# Minibinder design against an integrase zinc-binding domain-containing protein

The target was an integrase zinc-binding domain-containing protein from Ecdysozoa.

Target sequence: MQRRFYEELSNARATAAKNSVSLSETTYRKLLSDVLKAKKTAKKEPRDYWLLNRYDVMVIGNKSKLIYPVREGVNAIRFYVPDSELFDVLHEAHLAVGHGGRDRTLKELSPKYKNITRYDIELYLQICEPCQKKQKGAKKGALASPISVHVVR

Starting binder: GEEEQRKAEASRDELREMAENIRQRIEAGDPETEKRIEDAEDALFLLAAMMAHWPNVPGLQEDLEELREILEEFLRQLIARAAREAAQ

Predicted structure:
């Protein structure tokens, strides 16, 4: 499943790059560094304010993690997920909702993660064999053709 | 000085690229309407910070006012779309 997921993710991002957001390990580490510099500088420039509006850093153990800034009145911590962790995060959330569909899986993920989209979840669901077996068991005689939203690349 | 003007113009060009990316996603019918709203809001935030930081760079304020109108129009379109989707 994991190899197939990343193969399909790579294919989708190559053909629809404008609609996909990639957070490579290199980009993730650069953002961490840039945010930390922006927090420390006394003479902030517009880009520093822009970075700090989008990102914060939380230290967990010995690792720095990129988070969405905590807003007043909100106690939830929302993480940015680098591509290398995306499959494991999707897989764990999907199991937690008992092989639920896109909307149930998103409801589990959206309080915890900032950059996981419906598109990412749909891609994962296309390769989940238990969900594929449930889908194939659906009544064929009343089957509407898959719509383009269902086949989001 | 010249360094500050160069930085301001580079930032303006980056903001123009952000606006163009948002425009293309709206035209393509990007299904992540709330994320596109956030992109437009983030661009307007950068714009406001630039206006405050570089008040005296020649021509910059006019360029930023034009971009603000564009981004606010994008935001209005996206908010209207989100309202229609919520009513479904």
């Amino acid at each position: 499943m994991q190899r197939r997921f990343y193969e399909e993710l790579s294919n989708a991002r190559a053909t629809a790059a404008k609609n996909s957001v990639s957070l490579s390990e290199t980009t993730y580490r650069k953002l961490l560094s840039d945010v930390l510099k922006a927090k420390k500088t006394a003479k902030k420039e517009p880009r520093d304010y822009w970075l700090l509006n989008r990102y914060d850093v939380m230290v967990i153990g010995n690792k720095s993690k990129l988070i969405y800034p905590v807003r007043e009145g909100v106690n939830a911590i929302r993480f940015y997920v680098p591509d290398s962790e995306l499959f494991d995060v999707l897989h764990e959330a999907h199991l937690a909702v008992g092989h639920g569909g896109r909307d149930r899986t998103l409801k589990e993920l959206s309080p915890k993660y900032k950059n996981i989209t419906r598109y990412d979840i749909e891609l994962y669901l296309q390769i989940c064999e238990p969900c594929q077996k449930k889908q194939k068991g659906a009544k064929k005689g009343a089957l509407a053709s898959p719509i383009s939203v269902h086949v989001v690349r | 000085g010249e360094e500050e003007q160069r930085k301001a113009e580079a930032s303006r060009d980056e903001l123009r690229e952000m606006a163009e990316n948002i425009r293309q996603r709206i035209e393509a019918g990007d299904p992540e309407t709330e994320k596109r709203i956030e992109d437009a809001e983030d661009a307007l935030f950068l714009l406001a910070a630039m206006m405050a930081h570089w008040p005296n760079v020649p021509g910059l304020q006019e360029d930023l006012e034009e971009l603000r109108e564009i981004l606010e129009e994008f935001l209005r379109q996206l908010i209207a779309r989100a309202a229609r989707e919520a009513a479904q």

All structures and binding effects described here were predicted by computation, not measured.

## Trial 1

The binder carrying E14A/E32D/K35Q/A49P was predicted to bind far more weakly than the starting design, which remained the baseline. No reliable bound arrangement emerged. Originally, binder E14 and E32 had formed salt bridges with target R47 and R118, K35 had hydrogen-bonded to the target K114 backbone, and A49 had rested against target P46. Proline at 49 may have disrupted helix 2, although no mutation was tested alone.

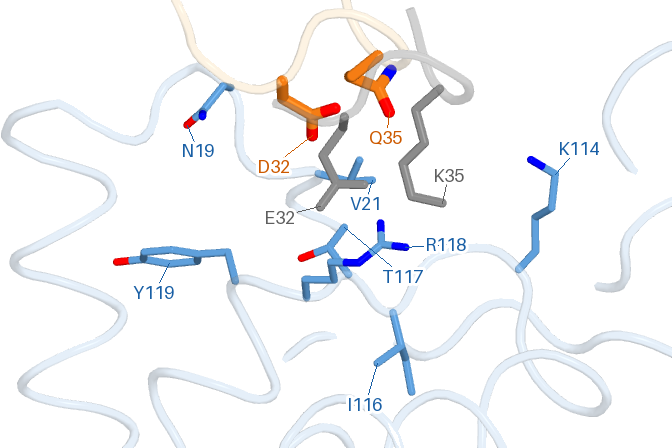
E32D and K35Q near target K114, T117 and R118, with old side chains gray, new ones orange and target residues blue. Each close-up shows one of several predicted models, with close polar atoms joined by dashes; the description keeps to bonds found in a majority of the models.

## Trial 2

N21A/P31E/K35H strongly favored predicted binding and became the baseline. Binder P31 had made no lasting contact, whereas E31 reached target R102 through a salt bridge and also engaged R118, despite lying near the like-charged E122. Binder H35 kept the hydrogen bond to the target K114 backbone and leaned on V21 instead of T117. Binder A21 lost only a marginal touch with target K18.

The binder also shifted, pairing its D39 with target R54 and its D42 with target N53. An acid beside the target's arginines plausibly helped, but the gain belonged to the whole set.

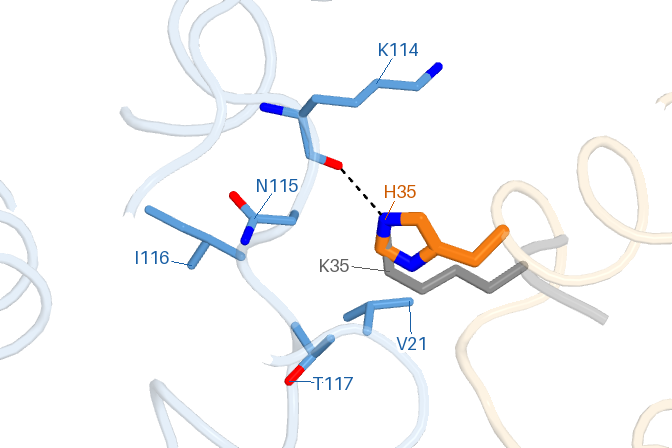
K35H beside target V21, K114 and T117.

## Trial 3

S11L/E32D/A49L made no appreciable difference to predicted binding, and the baseline stayed. Binder L11 gained contact with target R47, and the shorter D32 preserved the interactions with target T117 and R118. Binder L49 reached target Y49 as well as P46, but binder F45 lost its own contact with that tyrosine. The gains and losses may have canceled.

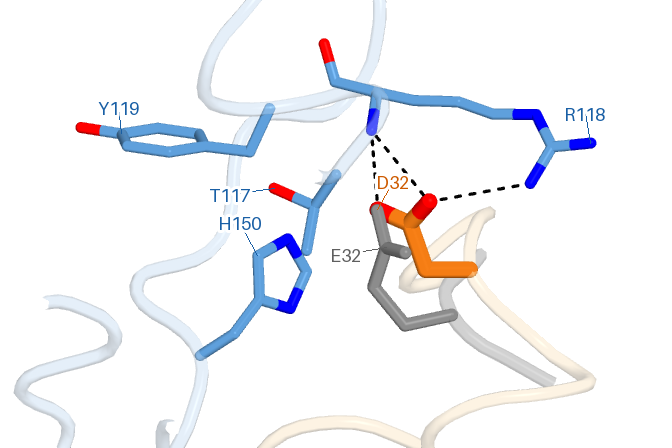
E32D beside target T117, R118 and Y119.

## Trial 4

The H35V/D39Q/D42F/H53I variant was predicted to bind much less strongly than the baseline and was dropped. It could not be placed reliably on the target. Binder D39 and D42 had both paired with target R54, and neither glutamine nor phenylalanine could supply that negative charge. The histidines' contacts were also at stake: binder H35 with target V21 and K114, and binder H53 with target E45 and P46.

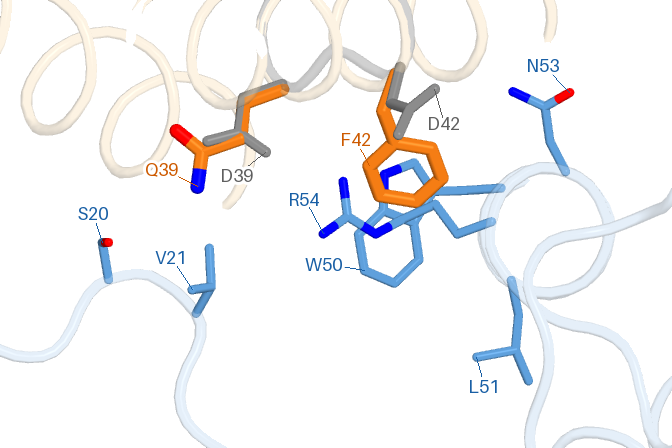
D42F and D39Q near target W50, N53 and R54, with the variant overlaid on the earlier pose.

## Trial 5

E14V/M18F/E32Q/L46A against the baseline was a predicted tie, so the baseline was kept. Binder V14 and Q32 gave up the salt bridges to target R47 and R118. In a shifted pose, Q32 instead met target L106, S110 and the I116 backbone. Binder F18 lay against target W50 and R54, while A46 kept W50 but lost P46. The original salt bridges thus appeared replaceable when other contacts formed.

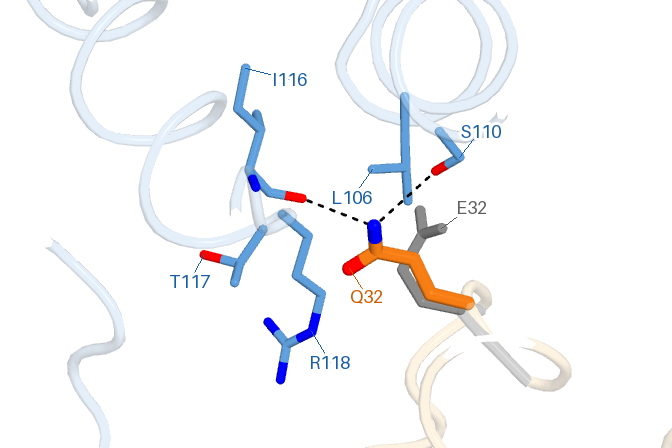
E32Q near target L106, S110 and I116, with the old binder overlaid on the new pose.

## Trial 6

M18W/E31Q/L46D/A49V was expected to leave the binder far less able to bind, and was rejected. No dependable complex was obtained. Binder M18, L46 and A49 had covered the target's P46/W50 patch, so D46 probably put a charge where it would be costly to bury. E31Q also removed the charge that had paired with target R102.

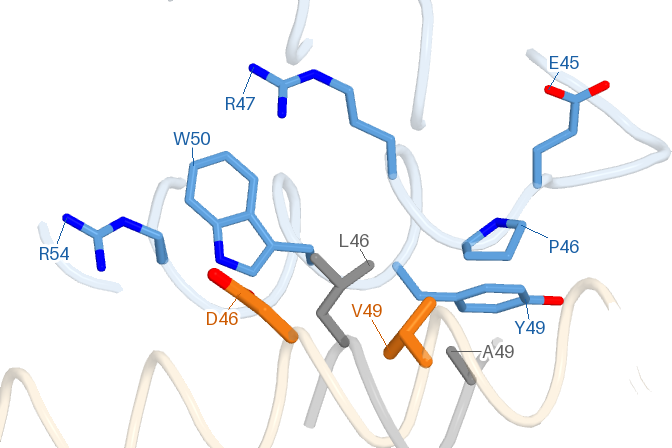
L46D and A49V near target P46, Y49 and W50, with the variant overlaid on the earlier pose.

## Trial 7

The binder carrying R36S/F45Y/L46G/M50Q underperformed the baseline in predicted binding and was set aside. As the pose moved, binder Y45 kept target Y49 and N53 but lost W50, and G46 only grazed W50, where leucine had touched both it and P46. Binder Q50 still met target P46, while S36 lost faint contacts with target S20 and V21. Thinner coverage of the tryptophan, along with glycine's poor helix propensity, could explain the decline.

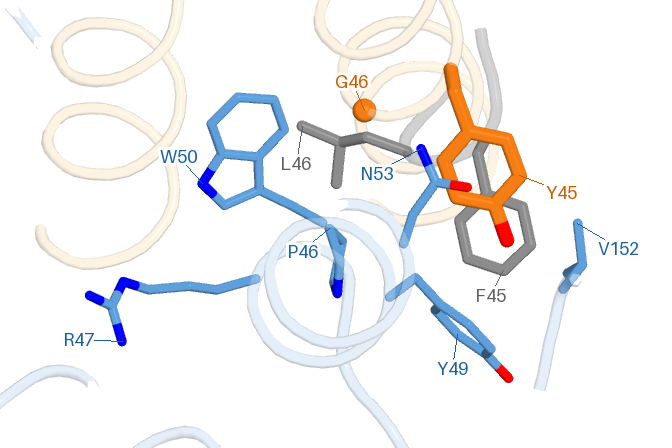
F45Y and L46G beside target P46, Y49, W50 and N53.

## Trial 8

D42F/F45E/H53R heavily disfavored predicted binding, leaving the baseline unchanged. No convincing binding mode was found. Binder D42 had engaged target N53 and R54, F45 had lain against target Y49, W50 and N53, and H53 had touched target E45 and P46. The chemistry was probably mismatched, with a nonpolar ring facing the arginine and an acid facing the aromatics.

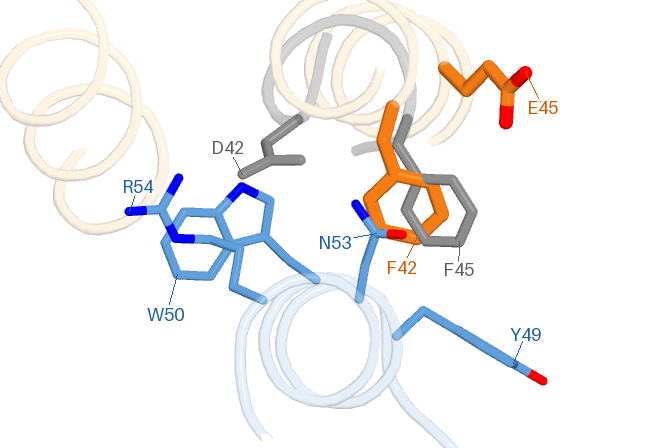
D42F and F45E near target Y49, W50, N53 and R54.

## Trial 9

E31R/E32D/H35Q/M51R made predicted binding much weaker and was not retained. Binder R31 paired with target E122 in place of R102 and R118. The pose shifted, binder D32 and Q35 held no lasting contacts, and binder D39 lost target R54. Position 51 stayed off the interface. Since E32D had been tolerated in trial 3, the charge reversal and the loss of histidine were likelier causes.

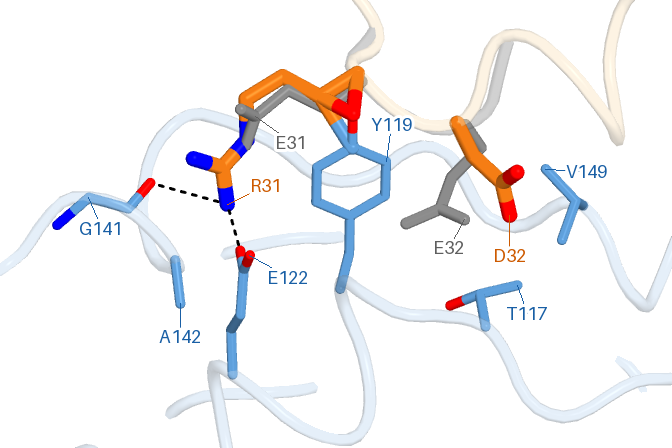
E31R and E32D near target T117, Y119 and E122, with the old binder overlaid on the new pose.

## Trial 10

The E14A/R36M/M50Q variant bound less strongly than the baseline in the prediction and was discarded. It adopted a different pose, with none of the new side chains steadily touching the target. Binder E14 had paired with target R47, R36 had brushed S20 and V21, and M50 had contacted P46. Trial 7 had also replaced R36 and M50 and declined, so their effects could not be separated.

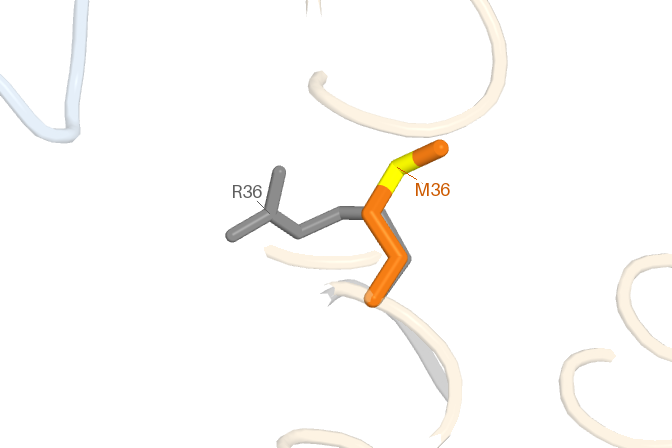
R36M, with the old binder overlaid on the new pose and no target residue close enough to draw.

## Trial 11

K7Q/E14Y/R25L against the baseline gave the baseline a large predicted advantage, and it stayed. The variant had no trustworthy placement. Binder K7 and E14 had formed salt bridges with target E45 and R47, while R25 had hydrogen-bonded to the target A17 backbone. Because trial 5 had tolerated losing E14, the other changes or their combined effect on helix 1 may have mattered more.

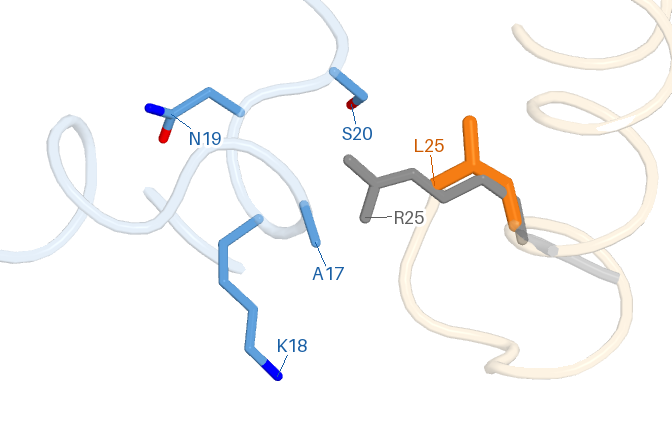
R25L near target A17, K18, N19 and S20, with the variant overlaid on the earlier pose.

## Trial 12

E31P/D42F/A43V/F45D was expected to leave the binder much less able to bind, and was not kept. No reliable complex formed. The set removed the binder acids facing target R102 and R54 and replaced the F45 ring with a charge beside target Y49 and W50. Binder A43 had made no steady contact. D42F had again accompanied a large loss, though never on its own.

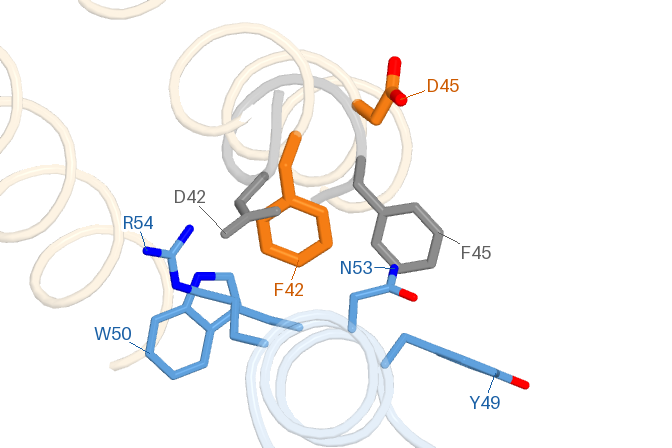
D42F and F45D near target Y49, W50, N53 and R54.

## Trial 13

The binder carrying E31K/E32D/H35Q/A49L fell far short of the baseline in predicted binding and was dropped. Binder K31 lost target R102 and R118 and merely brushed Y119, D32 held only T117, and Q35 lost its contacts. Binder L49 touched target P46 and W50, but binder D39 and D42 lost their links to target R54 and N53, respectively. With E32D and A49L both tolerated in trial 3, suspicion again fell on positions 31 and 35.

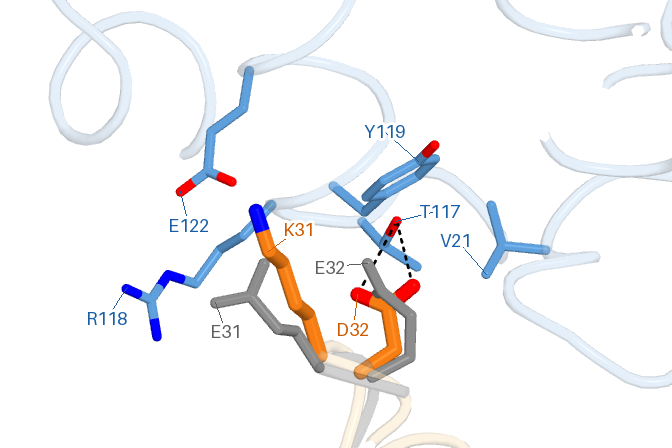
E32D and E31K near target T117, R118 and Y119, with the old binder overlaid on the new pose.

## Trial 14

E38D/L47V/A49L/A83R favored predicted binding and became the baseline. Binder D38 preserved the salt bridge with target K114, and L49 extended from target P46 onto Y49. Binder E32 and D42 gained backbone-mediated hydrogen bonds with target Y119 and W50, respectively. Binder positions 47 and 83 stayed off the interface. Fuller nonpolar coverage may have helped, but A49L had been part of a tie in trial 3 and could not take the credit alone.

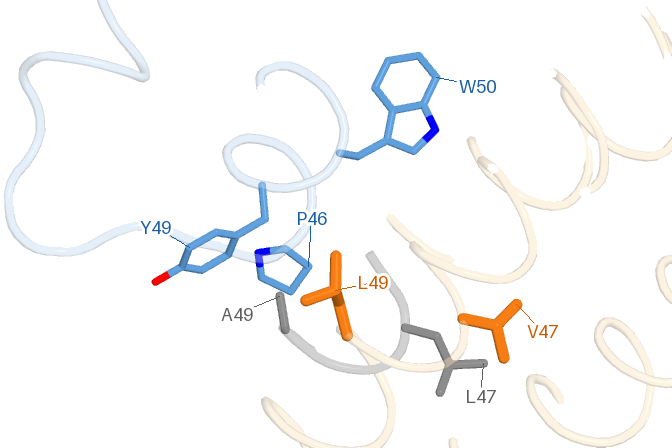
A49L and L47V near target P46, Y49 and W50.

## Trial 15

K7P/E31K/L49H/R81Q made predicted binding far weaker, and the baseline stood. The variant found no dependable position on the target. Binder K7 and E31 had paired with target E45 and R102, L49 had covered target P46 and Y49, and R81 had made no lasting contact. Proline in helix 1, a reversed charge and a more polar residue on the nonpolar patch were all plausible liabilities.

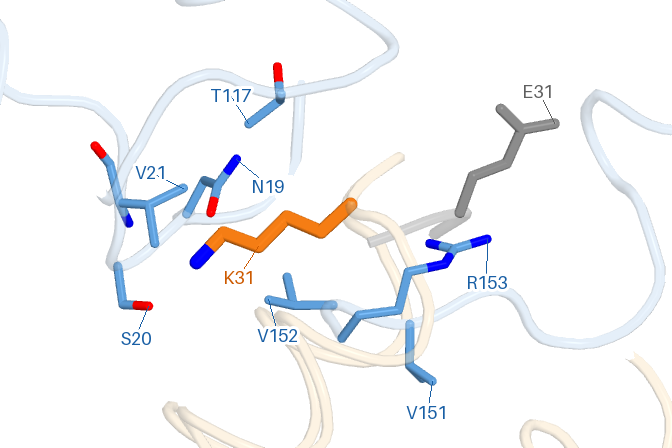
E31K near target V21 and T117, with the variant overlaid on the earlier pose.

## The final design and what the target favors

The best design came from trial 14 and carried N21A/P31E/K35H/E38D/L47V/A49L/A83R. It was predicted to bind far better than the starting design, with a confidently modelled interface.

Final binder: GEEEQRKAEASRDELREMAEAIRQRIEAGDEETEHRIDDAEDALFLVALMMAHWPNVPGLQEDLEELREILEEFLRQLIARARREAAQ

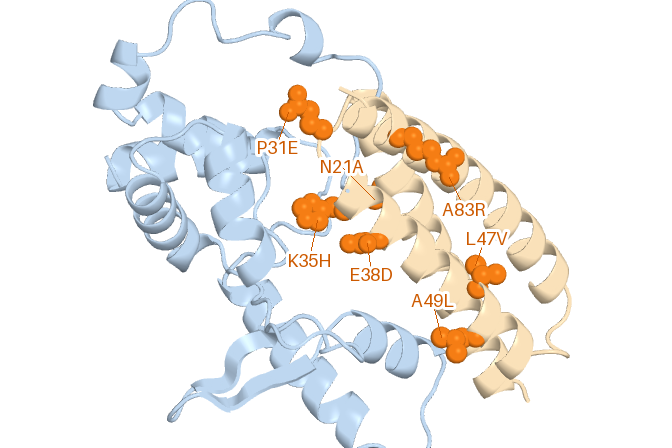
The final complex, with the target pale blue, the binder pale orange and side chains that differ from the start as orange spheres.

The predictions favored nonpolar coverage of target P46, Y49 and W50, supplied by binder M18, F45, L46, L49 and M50, with H53 and W54 also against P46. Beside this patch, they favored acids facing the target's basic residues: binder E31 for R102, D38 for K114, and D39 and D42 for R54. Binder H35 lay against target V21 and bonded to the K114 backbone, and every set that replaced it fared much worse.

Binder E32 engaged target R118, although aspartate and glutamine each appeared there in a tied variant. On helix 1, binder K7 and E14 complemented target E45 and R47, with E14 apparently replaceable, and R25 donated a hydrogen bond to the target A17 backbone.

The predictions argued against a positive charge at binder position 31, phenylalanine at 42, acids at 45 or 46, and proline or glycine in the contacting helices. Since mutations always came in groups, these preferences remained inferences about individual positions.